# Designing a minibinder against a mannose-6-phosphate isomerase-like protein

Our target was a mannose-6-phosphate isomerase-like protein of the cupin superfamily, from Streptosporangiales.

Target sequence: MTVTTTGLTTGLTVPAPEGAPFTPRRLAERARGLATDPGEWLLRVRLDPRGRWYERVHQDADHEIWLISWLPGQSTGFHDHGDSAGAFAVALGTLEEQRVNAARRIGTAHGVGAGQARSFGPGYVHDVRNTSDAPAVSVHVYSPPLSAMRRYDVDAGGGLVRLVDESAADW

Starting binder: MIKIRNMEGMTKEEKKEYFQEILEELKDAIMELGKYSGDSDLIARLETALIMLKNEIEDVLEKL

A model of the two together, with the target as the first chain:
Amino acid sequence: MTVTTTGLTTGLTVPAPEGAPFTPRRLAERARGLATDPGEWLLRVRLDPRGRWYERVHQDADHEIWLISWLPGQSTGFHDHGDSAGAFAVALGTLEEQRVNAARRIGTAHGVGAGQARSFGPGYVHDVRNTSDAPAVSVHVYSPPLSAMRRYDVDAGGGLVRLVDESAADW
Amino acid sequence: MIKIRNMEGMTKEEKKEYFQEILEELKDAIMELGKYSGDSDLIARLETALIMLKNEIEDVLEKL
Repeated sequence: MTVTTTGLTTGLTVPAPEGAPFTPRRLAERARGLATDPGEWLLRVRLDPRGRWYERVHQDADHEIWLISWLPGQSTGFHDHGDSAGAFAVALGTLEEQRVNAARRIGTAHGVGAGQARSFGPGYVHDVRNTSDAPAVSVHVYSPPLSAMRRYDVDAGGGLVRLVDESAADW
Repeated sequence: MIKIRNMEGMTKEEKKEYFQEILEELKDAIMELGKYSGDSDLIARLETALIMLKNEIEDVLEKL
């Protein structure tokens, strides 16, 4: 597995500058760079009808990277990323992202196509879903590496209701 | 070339070697197709189909 030989650079085309902090913009650039290079994901991806397939493909002190696939209808549900900022980019197919507005109510869903990315700061709540009729693949980058995640349900009025807190130990 | 051979009489080890050969040819095909990734919906559908076939062959190899 080429990406794991040193833990930092194998299989990646453009390394992050040393010591530089990961802003949401830099996370999105990282995600897009990987997603738009099939050599980084194409042979690694699997498609799982039981639920989203996911694999952590990189982790260091500053960030981690996950590869996720989505058969039609698969989704995350509404969740946050704890204290981490993040980004995702679509490598194959199309995803929809539905975010939460300032009043903590669900907002409009927006399509994210191959080659496109979304980024966000800590505390961001969204649901990512494959609403198309074809599989999708995405690359997700978080900084610092994920340590916690909260999951939410939506009440009849569109407001968030906290369901579960998860920790990295649960993944 | 991916081609299904007559498997009658193959030992377990011969089947593993055979499916491993198919897997490597499939990986080569997937990477070649990947040069056109993003060009069209047809290419995306072909990538999907080949990835699913790769998954199945990997699963067969794991069980042998």

Every structure and every change in binding was predicted by computation, and none was checked by measurement.

## 1. G to M at position 34

As far as binding the target went, G to M at position 34 was predicted to be neutral. This glycine, in the binder's first helix, had only grazed target P38 and L42. Methionine reached farther, settling against target P38, W41 and L92.

But the binder also shifted. Its M52 and K54 picked up contacts, while I30 and M31 lost target L43, I51 lost target V45, and binder D41 came near the like charge of target D133. Gains and losses may have cancelled, and the starting design remained our baseline.

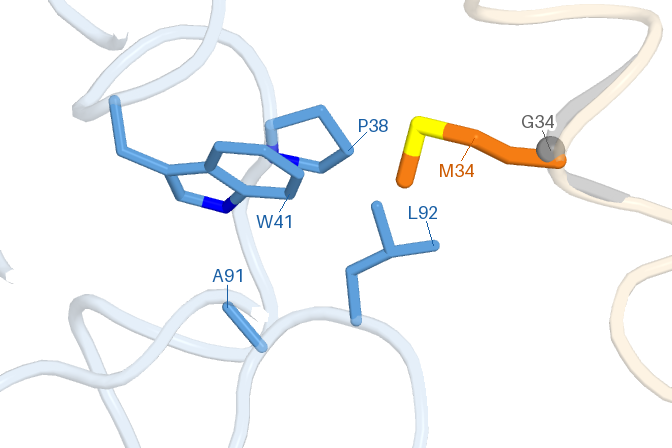
G to M at position 34, with the old binder laid onto the new pose, the old residue in gray, the new in orange, and target P38, W41, A91 and L92 in blue. In every panel, a dashed line is a polar contact in that particular model; the description keeps to bonds found in a majority of the models.

## 2. N to H at position 55

With N to H at position 55, the variant's predicted grip was looser than the baseline's. From the second helix, asparagine had rested against target R46 and made a hydrogen bond to the backbone of target L47. The variant could not be placed reliably on the target. A backbone partner demands fairly exact geometry, which the bulkier ring perhaps could not supply. N55 stayed.

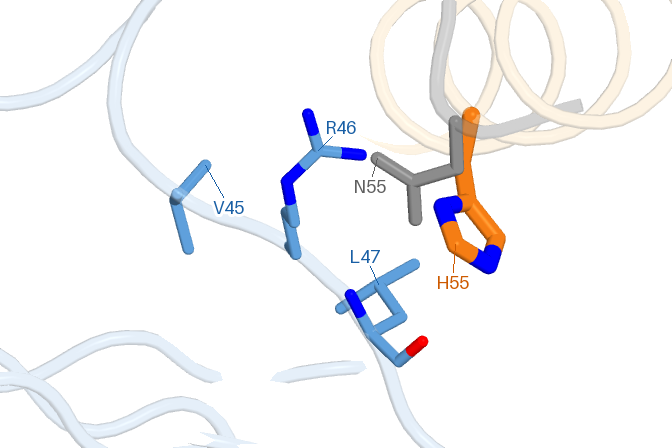
N to H at position 55, beside target V45, R46 and L47.

## 3. K to N at position 27

K to N at position 27 was expected to lower affinity sharply. This lysine in the first helix had lain against target L43, and with asparagine no dependable binding arrangement emerged. We tend to think of lysine as a charge, but its long hydrocarbon stem can also cover a leucine. The short, polar asparagine probably could not, and it was dropped.

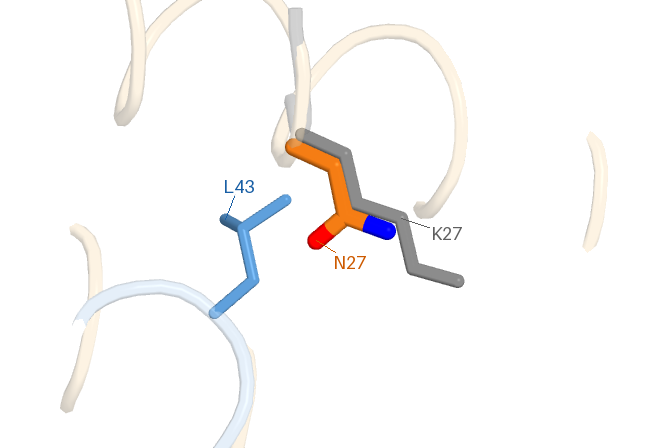
K to N at position 27, with target L43.

## 4. I to D at position 51

For binding, I to D at position 51 was computed to be severely detrimental. Isoleucine, on the second helix, had nestled among target L42, V45 and L47, all hydrophobic. The aspartate variant had no convincing position on the target. The likely cost was taking a carboxylate out of water and pressing it against side chains that offered no compensation. The baseline kept I51.

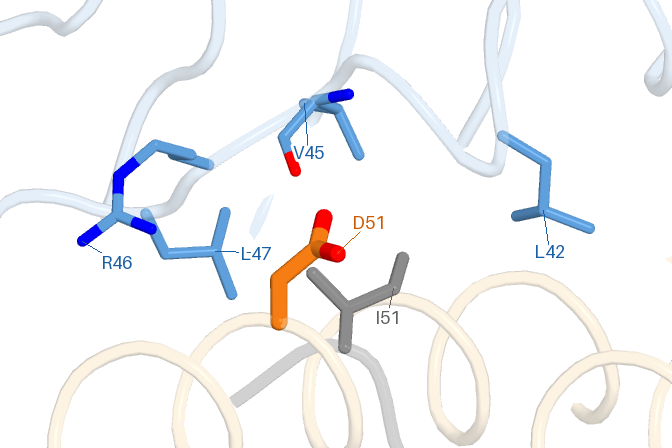
I to D at position 51, laid onto the earlier pose beside target L42, V45, R46 and L47.

## 5. N to L at position 55

The variant with N to L at position 55 had a far looser modelled hold on the target. Its placement was uncertain, so we can only reason from the old contacts. Leucine is close to asparagine in size, but its side chain cannot make the hydrogen bond to the backbone of target L47. That suggested the polar amide mattered here, and asparagine was retained.

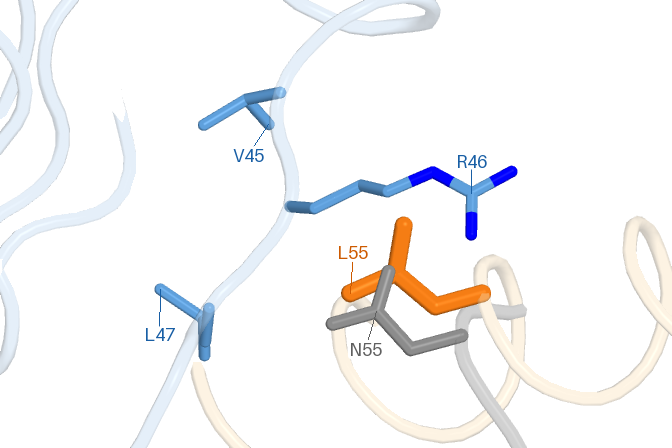
N to L at position 55, near target V45, R46 and L47.

## 6. I to M at position 51

I to M at position 51 was expected to reduce affinity. Methionine preserved the hydrophobic character that suited target L42, V45 and L47, yet no trustworthy complex resulted. Being greasy was apparently not enough. A flexible, unbranched chain may have filled this patch less neatly than the compact isoleucine, which stayed.

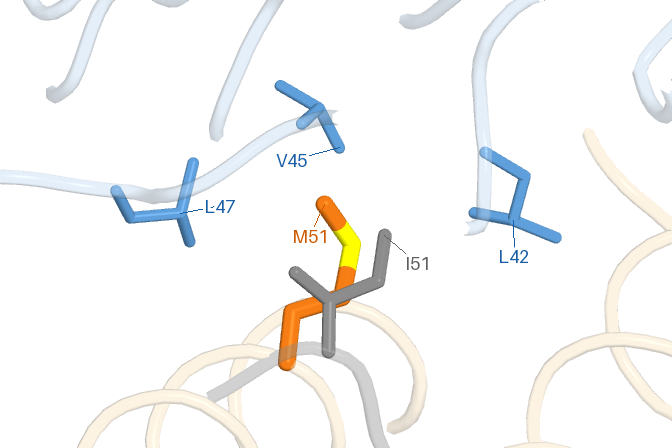
I to M at position 51, with target L42, V45 and L47.

## 7. I to A at position 51

In terms of predicted binding, I to A at position 51 was very harmful, and the binder's location became uncertain. Alanine suits a helix and adds no charge, so the simplest explanation was lost packing: one methyl group could hardly span target L42, V45 and L47 as isoleucine had. The baseline was unchanged.

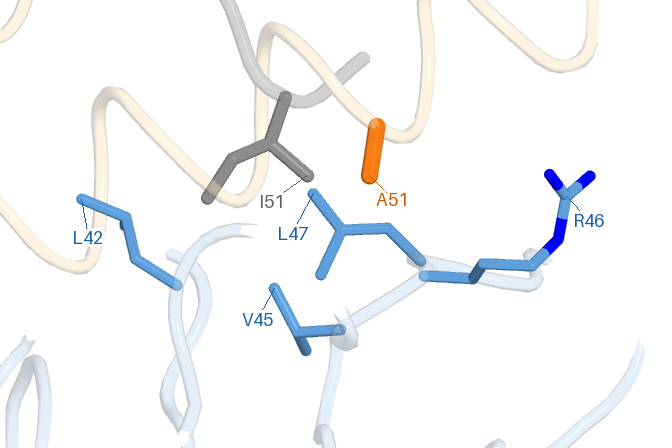
I to A at position 51, overlaid on the earlier pose with target L42, V45, R46 and L47.

## 8. I to F at position 51

With I to F at position 51, the computed grip was weaker than the baseline's. Phenylalanine offered plenty of hydrophobic surface for target L42, V45 and L47, but gave no well-defined complex, perhaps because its flat ring fitted poorly. It was set aside. Notice, though, that both large hydrophobic replacements cost less than alanine or aspartate had.

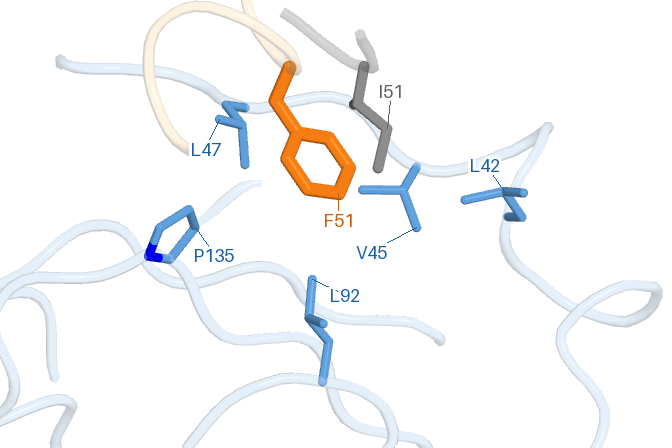
I to F at position 51, with target L42, V45, L47, L92 and P135.

## 9. K to E at position 16

K to E at position 16 was expected to raise affinity greatly. Curiously, neither residue at this first-helix position made steady contact with the target. The binder shifted, however. Its L23 and E24 now met target L43, and its K27 added target L42, while I30 left both leucines and M31 left L42.

Reversing a charge might have altered long-range electrostatics or the binder's own helices, but the contacts did not tell us why it moved. This variant became the new baseline.

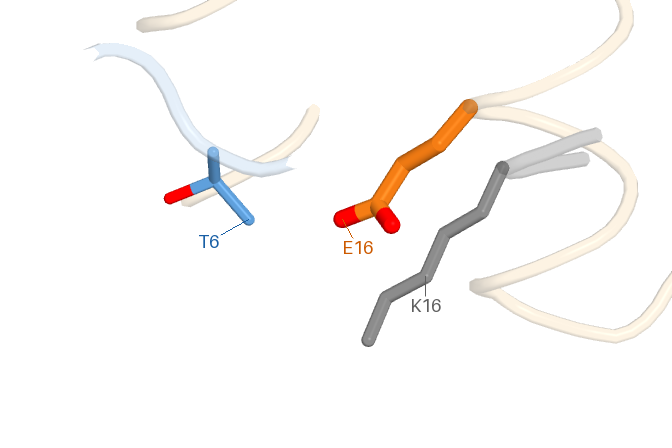
K to E at position 16, with the old binder laid onto the new pose and target T6 drawn.

## 10. A to Y at position 44

Against that new baseline, A to Y at position 44 was predicted to be detrimental to binding. Alanine, in the second helix, had just brushed target L92. Tyrosine lay against target L92, G93 and A134 and made a hydrogen bond to the backbone of target P135. Those richer contacts did not explain the result, a useful reminder that touching more of a target need not improve a design. A44 stayed.

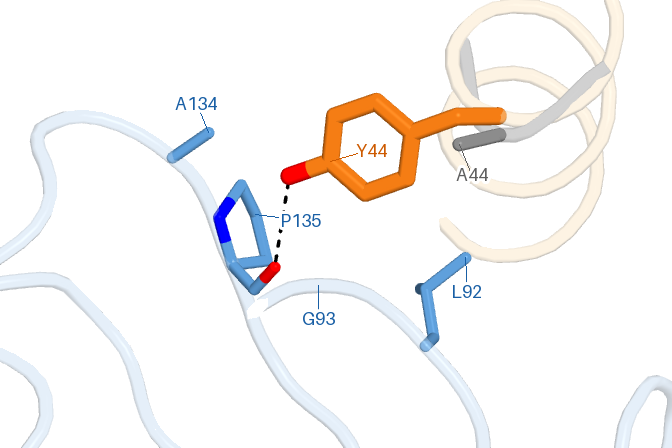
A to Y at position 44, with target L92, G93, A134 and P135.

## 11. L to F at position 23

The variant with L to F at position 23 had a tighter predicted grip than the baseline. Both side chains leaned on target L43 from the first helix, and the broader aromatic ring may have covered that leucine better. The gain came even though binder K54 lost a hydrogen bond to the backbone of target V45. F23 was carried forward alongside E16.

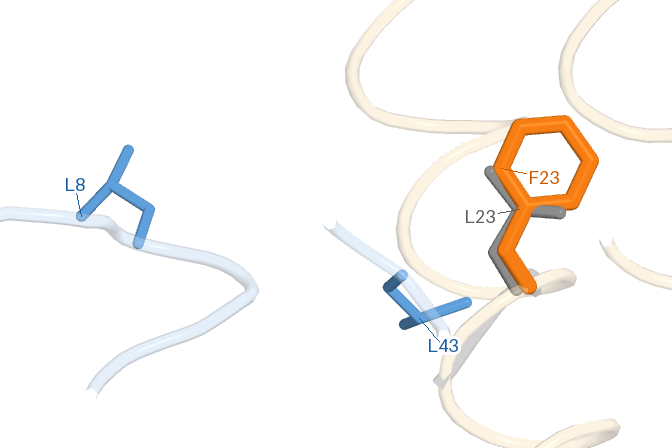
L to F at position 23, with target L8 and L43.

## 12. E to M at position 47

E to M at position 47 was expected to weaken affinity greatly. This second-helix glutamate had rested on target W41 and L42, so you might have thought a hydrophobic replacement would suit it. Yet the variant could not be positioned with confidence. Possibly glutamate served at the rim, its stem against the target and its charge in water. It remained in the baseline.

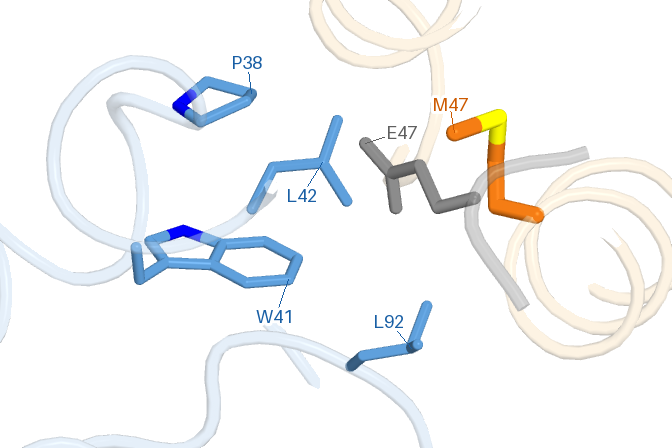
E to M at position 47, near target P38, W41, L42 and L92.

## 13. K to E at position 27

Where binding was concerned, K to E at position 27 was modelled as unfavorable. In the baseline, lysine stretched across target L42 and L43, whereas glutamate kept only L43. As with asparagine earlier, a shorter side chain seemed to cover less of the hydrophobic surface, although the loss of positive charge could also have contributed. K27 was kept.

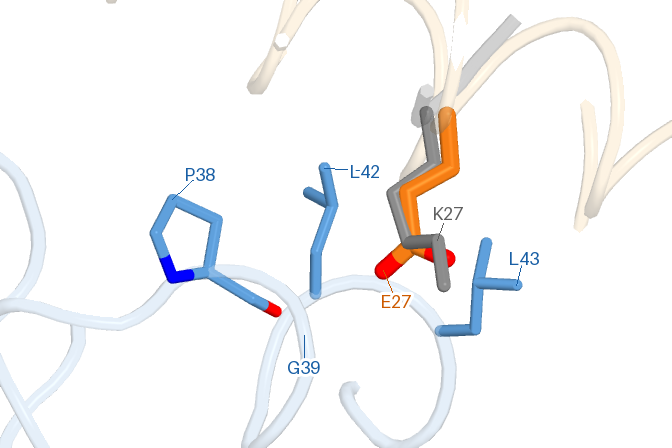
K to E at position 27, with target P38, G39, L42 and L43.

## 14. G to A at position 34

With G to A at position 34, the predicted hold was neither appreciably tighter nor looser. Neither residue had a lasting contact with the target in the current arrangement. Alanine generally favors a helix more than glycine does, but no benefit showed here, and the baseline stood.

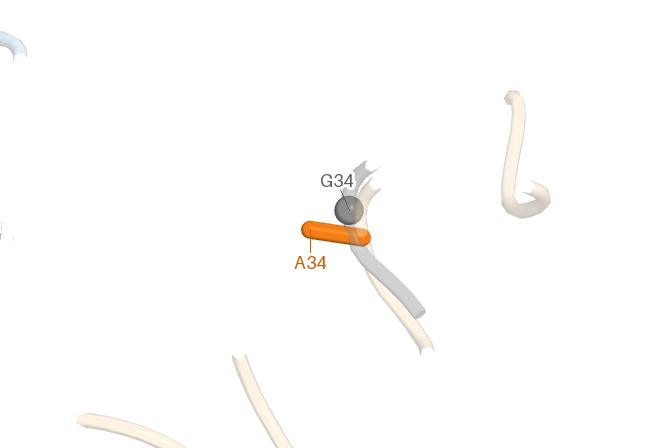
G to A at position 34, with no target residue near enough to draw.

## 15. L to W at position 50

L to W at position 50 was expected to cut affinity substantially. From the second helix, leucine had touched both target L42 and L43, while tryptophan kept only L42. The losses spread, too: binder F23 came off target L43, and binder E47 came off target W41. The large ring probably crowded a closely fitted region, and it was not carried forward.

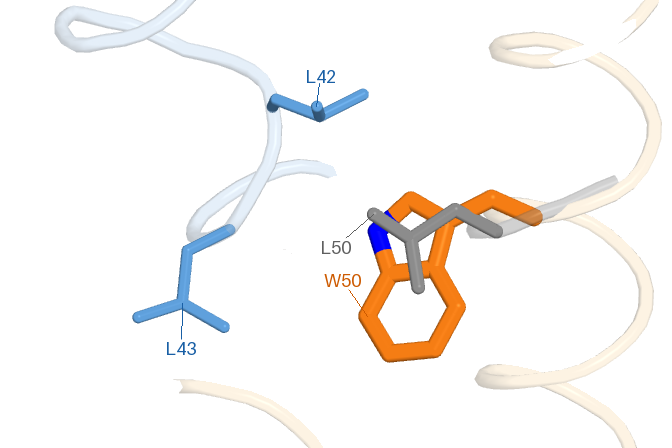
L to W at position 50, beside target L42 and L43.

## 16. I to L at position 30

For binding the target, I to L at position 30 was computed to be neutral. This first-helix isoleucine no longer had a steady partner on the target, and leucine only skimmed target L42. So marginal a contact presumably added little, and I30 stayed.

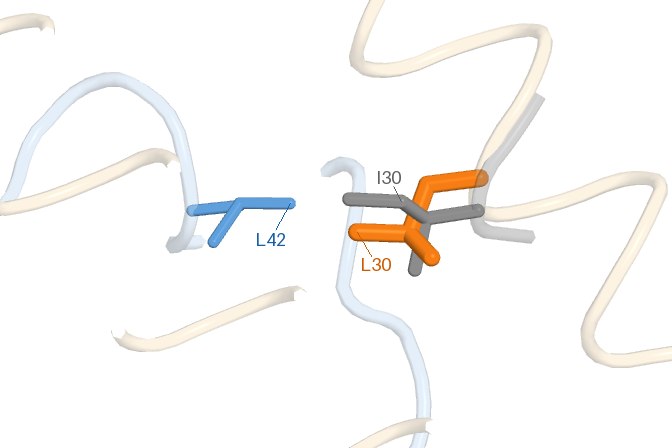
I to L at position 30, with target L42.

## 17. Q to E at position 20

The variant with Q to E at position 20 had about the same predicted grip as the baseline. Glutamine and glutamate each made only glancing contact with target L43 from the first helix. The added charge was probably exposed enough to be tolerated, and the baseline kept Q20.

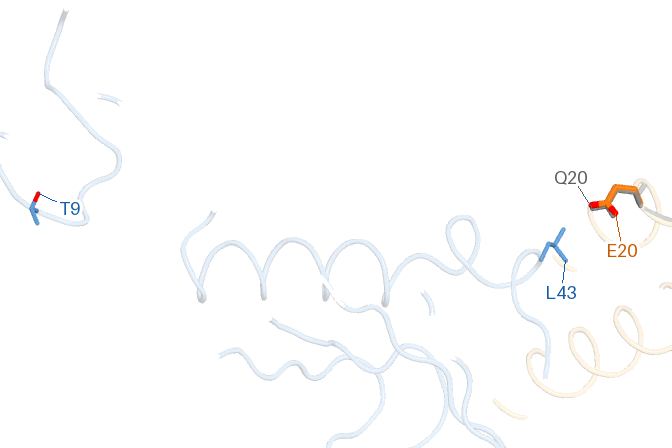
Q to E at position 20, with target T9 and L43.

## The design we ended with

The best design carried two substitutions, K to E at position 16 and L to F at position 23. It was predicted to bind far better than the start, with a confidently modelled interface.

Final binder: MIKIRNMEGMTKEEKEEYFQEIFEELKDAIMELGKYSGDSDLIARLETALIMLKNEIEDVLEKL

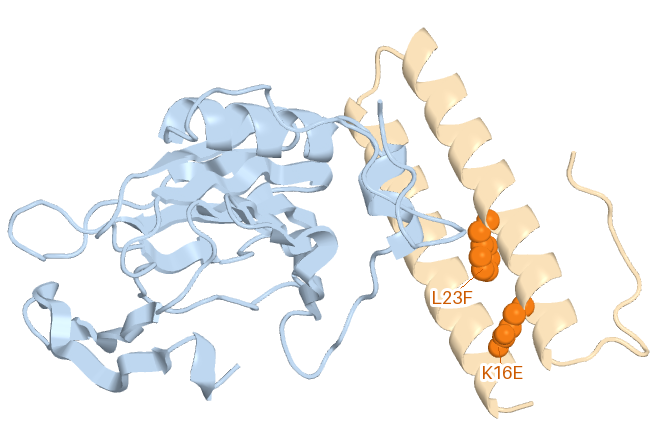
The whole final complex, with the target in pale blue, the binder in pale orange, and the substituted binder side chains E16 and F23 as orange spheres.

## What this target wanted from a binder

So what should you take away? Above all, the predictions favored close cover of target L42 and L43. Binder K27 and L50 spanned both, while F23, E24 and K54 gathered around L43. An aromatic ring was preferred at position 23, a long lysine at 27 and a moderately sized leucine at 50. At binder position 51, against target L42, V45 and L47, isoleucine beat every alternative tried.

Polar contacts bordered that patch. Binder K54 made a hydrogen bond to the backbone of target L43, and binder N55 to the backbones of target V45 and L47. Binder E58 and D59 formed salt bridges with target R46, although positions 54, 58 and 59 were never varied. Glutamate was favored at binder position 47 and, for less clear reasons, at 16.

The predictions argued against shrinking or charging position 51, shortening 27, replacing the amide at 55, putting methionine at 47, or adding bulky rings at 44 and 50. They favored side chains that fitted the hydrophobic patch closely while preserving the polar contacts beside it.